# A nanobody against an ATP synthase delta/epsilon domain

The starting design is a nanobody that sits across several strands of its target, using all three CDR loops and part of its framework. The target is an ATP synthase F1 complex delta/epsilon subunit N-terminal domain-containing protein from Alphaproteobacteria. Plausible as they may look, all structures and binding effects here are computed, not measured.

Target sequence: MAKHLTLKVLGSQTAVEKKNISSILAPGLAGDVEVRPDHATMIMGLRSGTVKLLPSNETIEISHSGLLKVHQNHCILSLIEQSVSDDVDENQDAKSLSQIFSEGFFS

Starting nanobody: QVQLQESGGGLVQPGGSLRLSCAASGSLSRFYAIGWYRQPPGKQREWVATILRSGNTEYADSVKGRFAISRDNAKNTVYLQMNDLKPEDTAVYYCNAVLFREDSWGQGTQVTVSS

Computed backbone of the complex, before any changes:
């Protein structure tokens, strides 16, 4: 029986679980990454760009940044948005990442 | 700048078989996936089958058990063996190759299943 990934997308209006994924193509901070079934547990920061799911060829856009958690063929993509304000606090980027990390990482 | 060339389409009776070929202008190892899509007359294009870089294959439910996708890396060619063809399989069949951010598409080959 062929193994597949699931992907839960957090931080979008229509966040849904996607199933029957054979490969996730993601724009990692250190370069493009392919995640296949049985990948070791990891957490990876993503730059802006496109996540592509195979074989469906569906795409998920990352407007600023994201975080991809992979654990036992269950993946979570957390889309990270900066708070909109007239003045940007020097801690906003770190806070935004921490908020998404808290909200999206626990089942 | 990958070029894909489909071949093997034609007219076949119900229950018959055809083998489609998709020849790539370069190594298949460059692609994360190579697959077949089809567009029936007057309908939206739909996914048929994919072979992933790992060698794993996936199929749409409507073709499982009847179609088989395979590849020959030495010839830079992907095949779609279509058996037990039905009138609803009538469509233009397109080869698609997935590079990370972009796809390449062939021009299409017509398959017509008619008695």
């Amino acid at each position: 029986m062929a193994k597949h990934l699931t992907l839960k997308v957090l931080g979008s209006q229509t966040a849904v679980e996607k199933k029957n994924i054979s490969s996730i193509l993601a724009p990692g901070l250190a370069g493009d990454v392919e995640v296949r079934p049985d990948h070791a547990t990891m957490i990876m920061g993503l730059r802006s760009g496109t996540v592509k799911l195979l074989p469906s060829n569906e795409t998920i856009e990352i407007s600023h940044s994201g975080l991809l958690k992979v654990h036992q063929n269950h993946c979570i993509l957390s889309l990270i948005e900066q708070s909109v304000s007239d003045d940007v606090d020097e801690n906003q980027d770190a806070k935004s990442l921490s908020q998404i990390f808290s909200e999206g990482f626990f089942s | 700048q990958v070029q894909l060339q489909e071949s093997g389409g034609g007219l076949v009776q119900p229950g018959g078989s055809l083998r489609l070929s998709c020849a790539a202008s370069g190594s298949l190892s460059r692609f994360y996936a190579i697959g077949w899509y089809r567009q029936p007359p007057g309908k939206q294009r739909e996914w048929v089958a994919t072979i992933l870089r790992s060698g794993n294959t996936e199929y749409a439910d409507s073709v499982k058990g009847r179609f088989a996708i395979s590849r020959d890396n030495a010839k830079n060619t992907v095949y779609l063996q279509m058996n037990d063809l039905k009138p609803e399989d009538t469509a233009v069949y397109y080869c698609n190759a997935v590079l990370f951010r972009e796809d390449s598409w062939g021009q299409g080959t017509q398959v017509t299943v008619s008695s």

Numbering runs sequentially along each chain. The binder's Tyr32 and Phe100 rest on the target's Leu25, its Ala33, Leu52 and Val98 surround the target's Leu54, and its Asp103 pairs with the target's Lys52. Each trial modifies the baseline, the best design so far.

## The CDR2 edge and the central strands

What does S54E do in CDR2? Predicted affinity is essentially unchanged, so the baseline stays. The binder's serine only grazes the target's Arg36, whereas glutamate lies against it and forms a salt bridge. An exposed ion pair may barely repay the water it displaces.

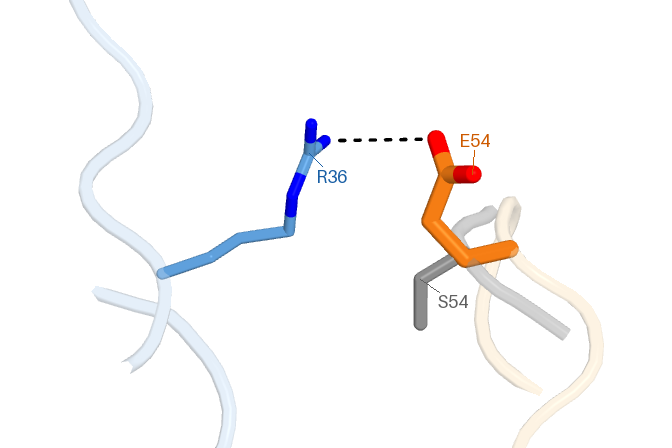
S54E beside the target's Arg36, with the old side chain gray, the new one orange and target residues blue. Each close-up shows one of several predicted models, with close polar atoms joined by dashes; only those that persist from model to model count as bonds in the text.

How does V98N fare in CDR3? Predicted affinity is lower, and the change is dropped. The binder's valine lies against the target's Leu54, while the asparagine variant cannot be placed reliably. A polar amide probably makes a poor neighbor for that leucine.

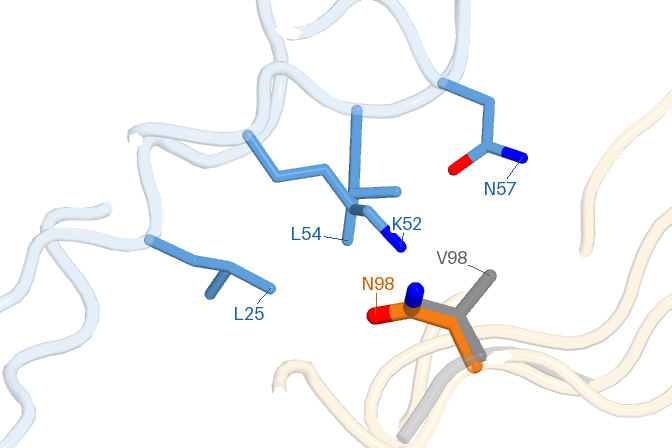
V98N with the target's Leu25, Lys52, Leu54 and Asn57.

What follows from Y32L/R53W/E58K/D103L? The set is predicted to destabilize the complex greatly and is discarded. It replaces the binder's Tyr32, Glu58 (hydrogen-bonded to the target's His4 and Ser22) and Asp103 (bonded to the target's Lys52 and Asn57). No dependable pose emerges, and no single change can be blamed.

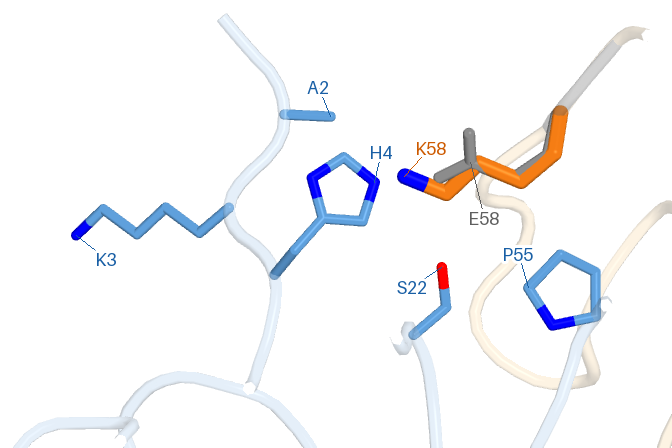
E58K, overlaid on the earlier pose, near the target's His4, Ser22 and Pro55.

## Around the target's Leu25 and Glu34

What happens with Y32D in CDR1? Predicted affinity decreases sharply, so tyrosine stays. Its ring covers the target's Leu25 and Glu34. The aspartate variant has no trustworthy pose, plausibly because it removes that cover and brings negative charge toward the glutamate.

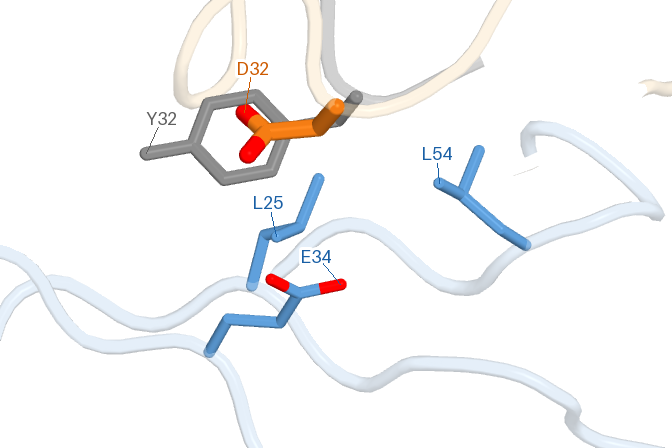
Y32D with the target's Leu25, Glu34 and Leu54.

And Y32S? It is inferior by the score and is not kept. Serine still touches the target's Leu25 but loses Glu34, and new contacts from the binder's Val98 and Arg101 do not compensate. Being short but neutral may explain why it costs less than aspartate.

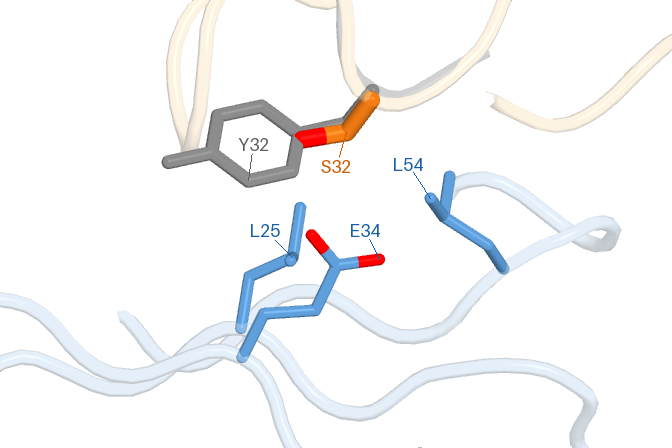
Y32S with the target's Leu25, Glu34 and Leu54.

Where does Y32W/N96T/F100I lead? Predicted affinity is much lower, leaving the baseline in place. Both binder rings on the target's Leu25 are altered, including Phe100, which also reaches the target's Ala26 and Asp32. The binder's Asn96 has little contact to lose. With the pose uncertain, the effects cannot be separated.

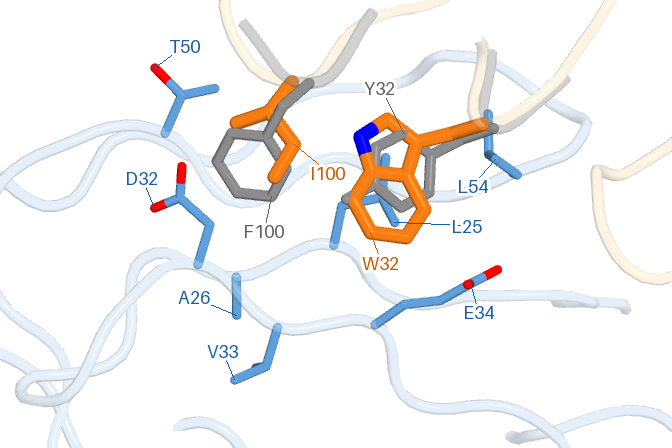
F100I and Y32W near the target's Leu25, Ala26, Asp32 and Glu34.

What comes of Y32R/L52F/S54E/N56D? Predicted affinity increases, and this becomes the baseline. The binder's Arg32 retains tyrosine's contacts and adds a salt bridge to the target's Glu34. Phenylalanine takes over leucine's place against the target's Ser22 and Leu54. The binder's Glu54 and Asp56, at previously almost idle positions, both pair with the target's Arg36, and framework Tyr37 gains a hydrogen bond to the target's Pro55 backbone. Charge matching probably helps, though S54E alone made no difference.

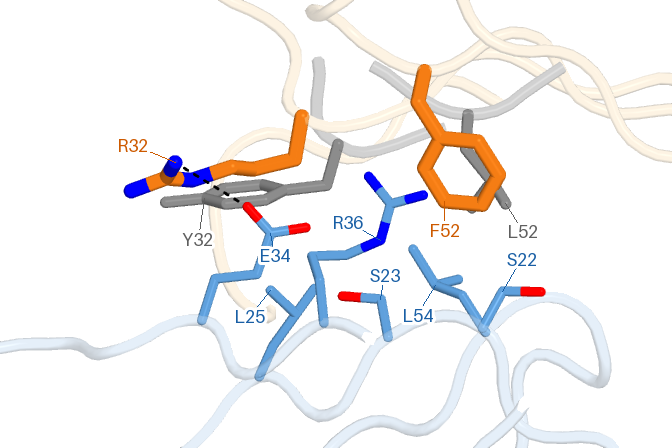
L52F and Y32R near the target's Ser22, Leu25, Glu34, Arg36 and Leu54.

## The CDR2 and CDR3 contacts

What is the effect of F52V/E58L/V98W/R101I? The variant is far inferior by the score and is set aside. It shrinks the binder's Phe52, enlarges Val98, and removes the groups through which Glu58 bonds to the target's His4 and Arg101 to the target's Asp32. Its placement is too uncertain to show which matters.

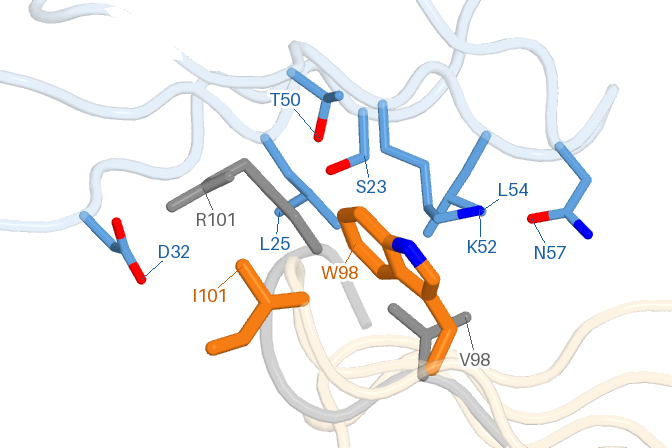
R101I and V98W, overlaid on the earlier pose, near the target's Leu25, Asp32, Lys52 and Leu54.

How about R32L/T50F/F52L/D56Y? Predicted affinity decreases steeply, and none of these changes is kept. The binder gives up the charges that Arg32 and Asp56 offer the target's Glu34 and Arg36, and gains bulk where its Thr50 just brushes the target's Pro55. Either could contribute, but there is no reliable pose to check.

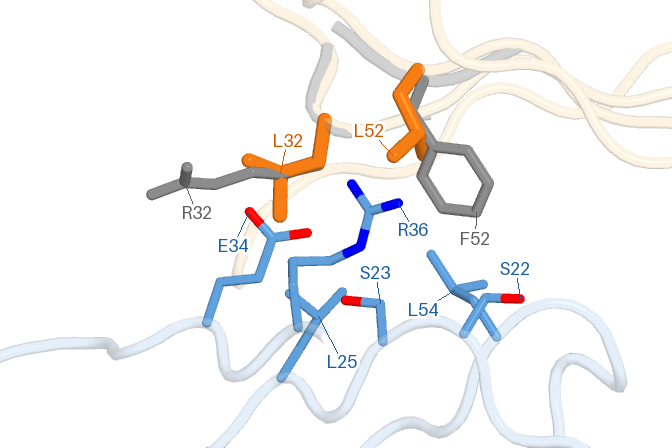
F52L and R32L, overlaid on the earlier pose, near the target's Ser22, Leu25, Glu34 and Leu54.

What does E54L/E58R/R101P do? It is predicted to stabilize the complex and becomes the baseline. The binder's Leu54 gives up the bridge to the target's Arg36, and Arg58 trades a hydrogen bond to the target's His4 for contact with Ala2. Proline abandons arginine's many contacts, including a bridge to the target's Asp32, but also ends its closeness to the like-charged target Arg47. Meanwhile the binder's Phe100 gains contact with the target's Leu25, Ala26 and Thr50, which may outweigh the losses.

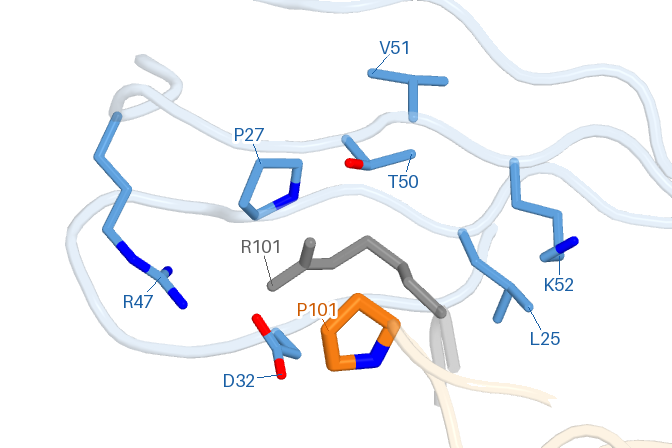
R101P near the target's Pro27, Asp32, Arg47 and Lys52.

What happens with F100L/P101S/D103S? Predicted affinity is far lower, so the baseline holds. The binder loses Phe100's broad ring, Pro101's rigidity and Asp103's charge opposite the target's Lys52. No convincing pose is found, and any of these could be responsible.

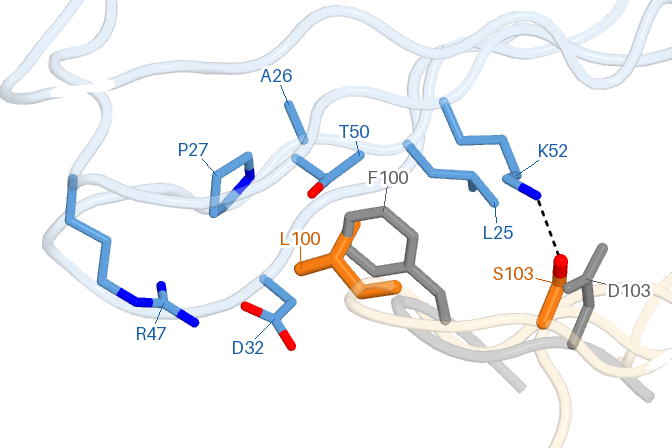
F100L and D103S near the target's Leu25, Asp32, Thr50 and Lys52.

What about the reversal P101R alone? Predicted affinity decreases, and proline stays. Proline hardly touches the target, while arginine regains the bridge to the target's Asp32 and again approaches its Arg47. The binder's Phe100 loses the target's Ala26 and Thr50, and the binder's Arg32 loses the target's Leu25. Proline therefore seems to help by letting other residues seat well.

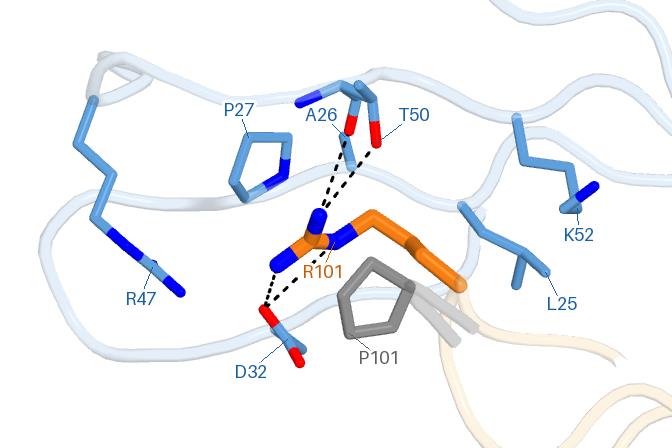
P101R near the target's Leu25, Pro27, Asp32, Arg47 and Thr50.

How does F52Y/D56E/P101L/D103S compare? It is predicted to destabilize the complex severely and is rejected. The first two changes are chemically mild, although both affect residues touching the target's Arg36. The others again remove the binder's Pro101 and Asp103, making them suspects, but the pose is unresolved.

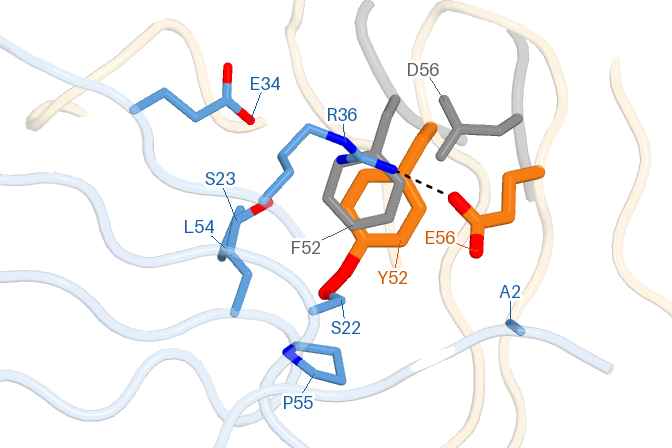
F52Y and D56E near the target's Ser22, Arg36 and Leu54.

## Around the target's Ser22, Ser23 and Arg36

What does F52Q do? Predicted affinity is about level, and phenylalanine is retained. Its ring lies against the target's Ser22, Arg36 and Leu54, whereas glutamine hydrogen-bonds to the target's Ser22 and Ser23. The binder's Arg58 also leaves the target's Arg36 and bonds to its Lys3 backbone. The polar gains apparently balance the lost packing.

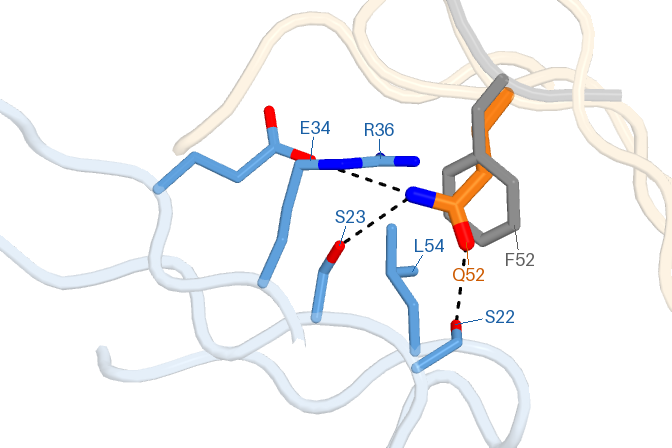
F52Q with the target's Ser22, Ser23, Arg36 and Leu54.

Where does R32N/D56S/V98I/P101F lead? Predicted affinity is much lower, and the set is dropped. It neutralizes the binder's partners for the target's Glu34 and Arg36 while enlarging two CDR3 residues beside the target's Lys52. Without a credible pose, lost charge and crowding cannot be told apart.

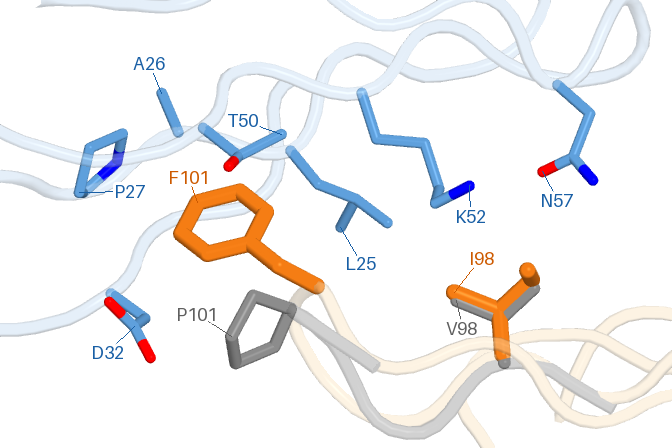
P101F and V98I, overlaid on the earlier pose, near the target's Leu25, Asp32 and Lys52.

What comes of F52W? Predicted affinity is higher, and tryptophan joins the baseline. Like phenylalanine, it rests on the target's Ser22 and Arg36, and it adds a hydrogen bond to Ser23. It no longer touches the target's Leu54, which the binder's Val98 now contacts. The indole seems to combine phenylalanine's flat face with glutamine's ability to donate a hydrogen bond.

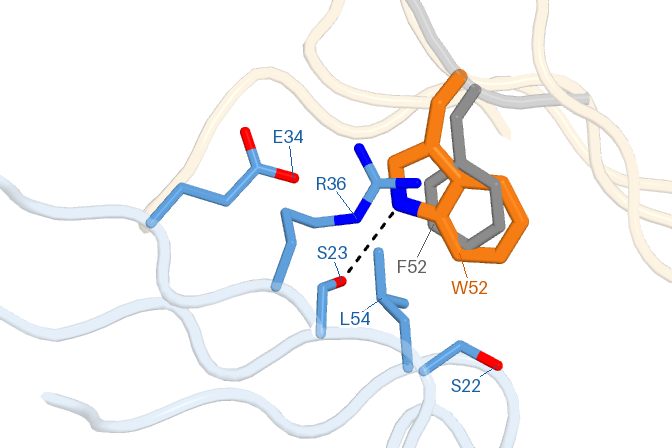
F52W with the target's Ser22, Ser23, Arg36 and Leu54.

And L54E? The variant is neither superior nor inferior by the score, so leucine remains. The binder's leucine has no lasting contact, and glutamate now sits near the target's like-charged Glu34 instead of pairing with Arg36. As with S54E, this position appears to matter little.

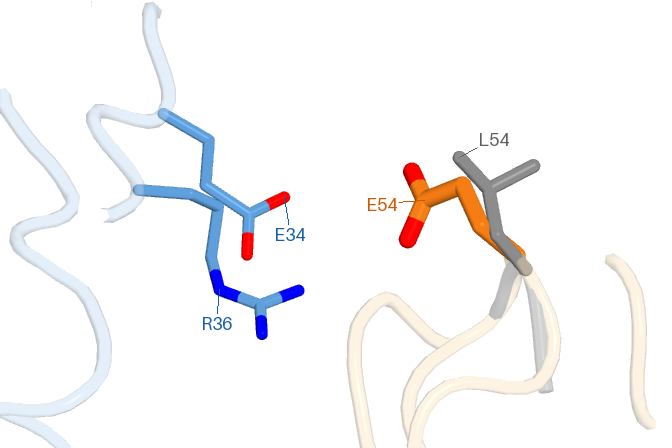
L54E with the target's Glu34 and Arg36.

What follows from W52L/L99D/E102L/D103T? Predicted affinity decreases greatly, and the baseline stands. The binder's Leu99 and Glu102 have no persistent target contacts, so losing its Trp52 ring and Asp103 salt bridge is the likelier cause. The variant has no reliable placement to confirm this.

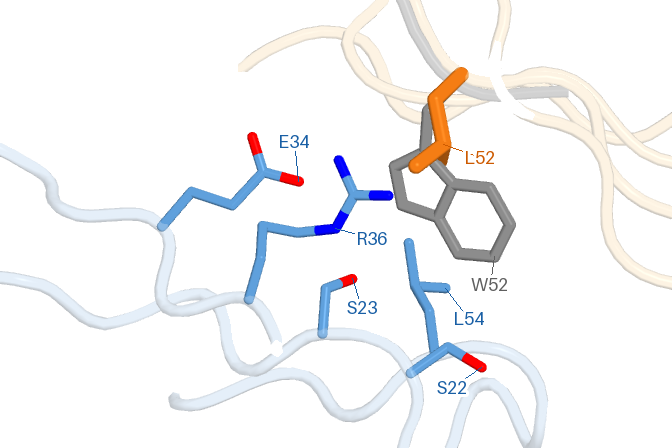
W52L, overlaid on the earlier pose, near the target's Ser22, Ser23 and Arg36.

## The interface as a whole

The best design carries Y32R/L52W/S54L/N56D/E58R/R101P. Its predicted affinity is much higher than the starting design's, with moderate confidence in the modelled interface.

Final nanobody: QVQLQESGGGLVQPGGSLRLSCAASGSLSRFRAIGWYRQPPGKQREWVATIWRLGDTRYADSVKGRFAISRDNAKNTVYLQMNDLKPEDTAVYYCNAVLFPEDSWGQGTQVTVSS

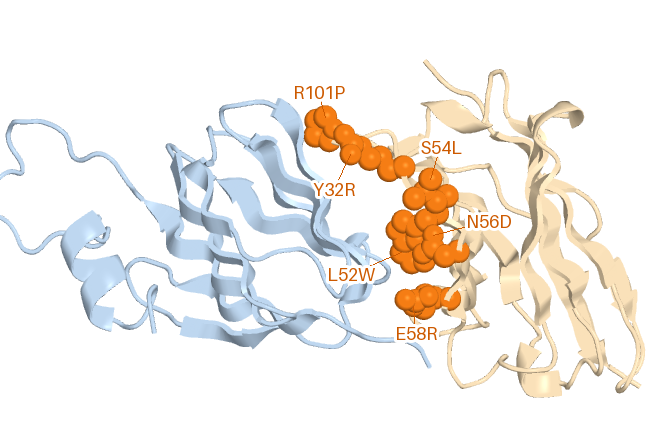
The final complex, with the target pale blue, the binder pale orange and side chains that differ from the start as orange spheres.

The predictions favor a nonpolar center bordered by matched charges. The binder's Phe100 spreads over the target's Leu25 and its neighbors, Val98 meets the target's Leu54, and framework Trp47 and Tyr37 hold the target's Pro55. Around them, the binder's Arg32, Asp56 and Asp103 pair with the target's Glu34, Arg36 and Lys52, respectively. Support for Phe100 and these charges comes from contacts and combined changes only.

Single changes favor a large ring that can donate a hydrogen bond at binder position 52, and proline over arginine at 101, while position 54 is tolerant. They argue against short polar or acidic side chains at binder position 32 and a polar amide at 98. An extra salt bridge is not automatically a predicted gain, especially when it comes with poorer packing nearby.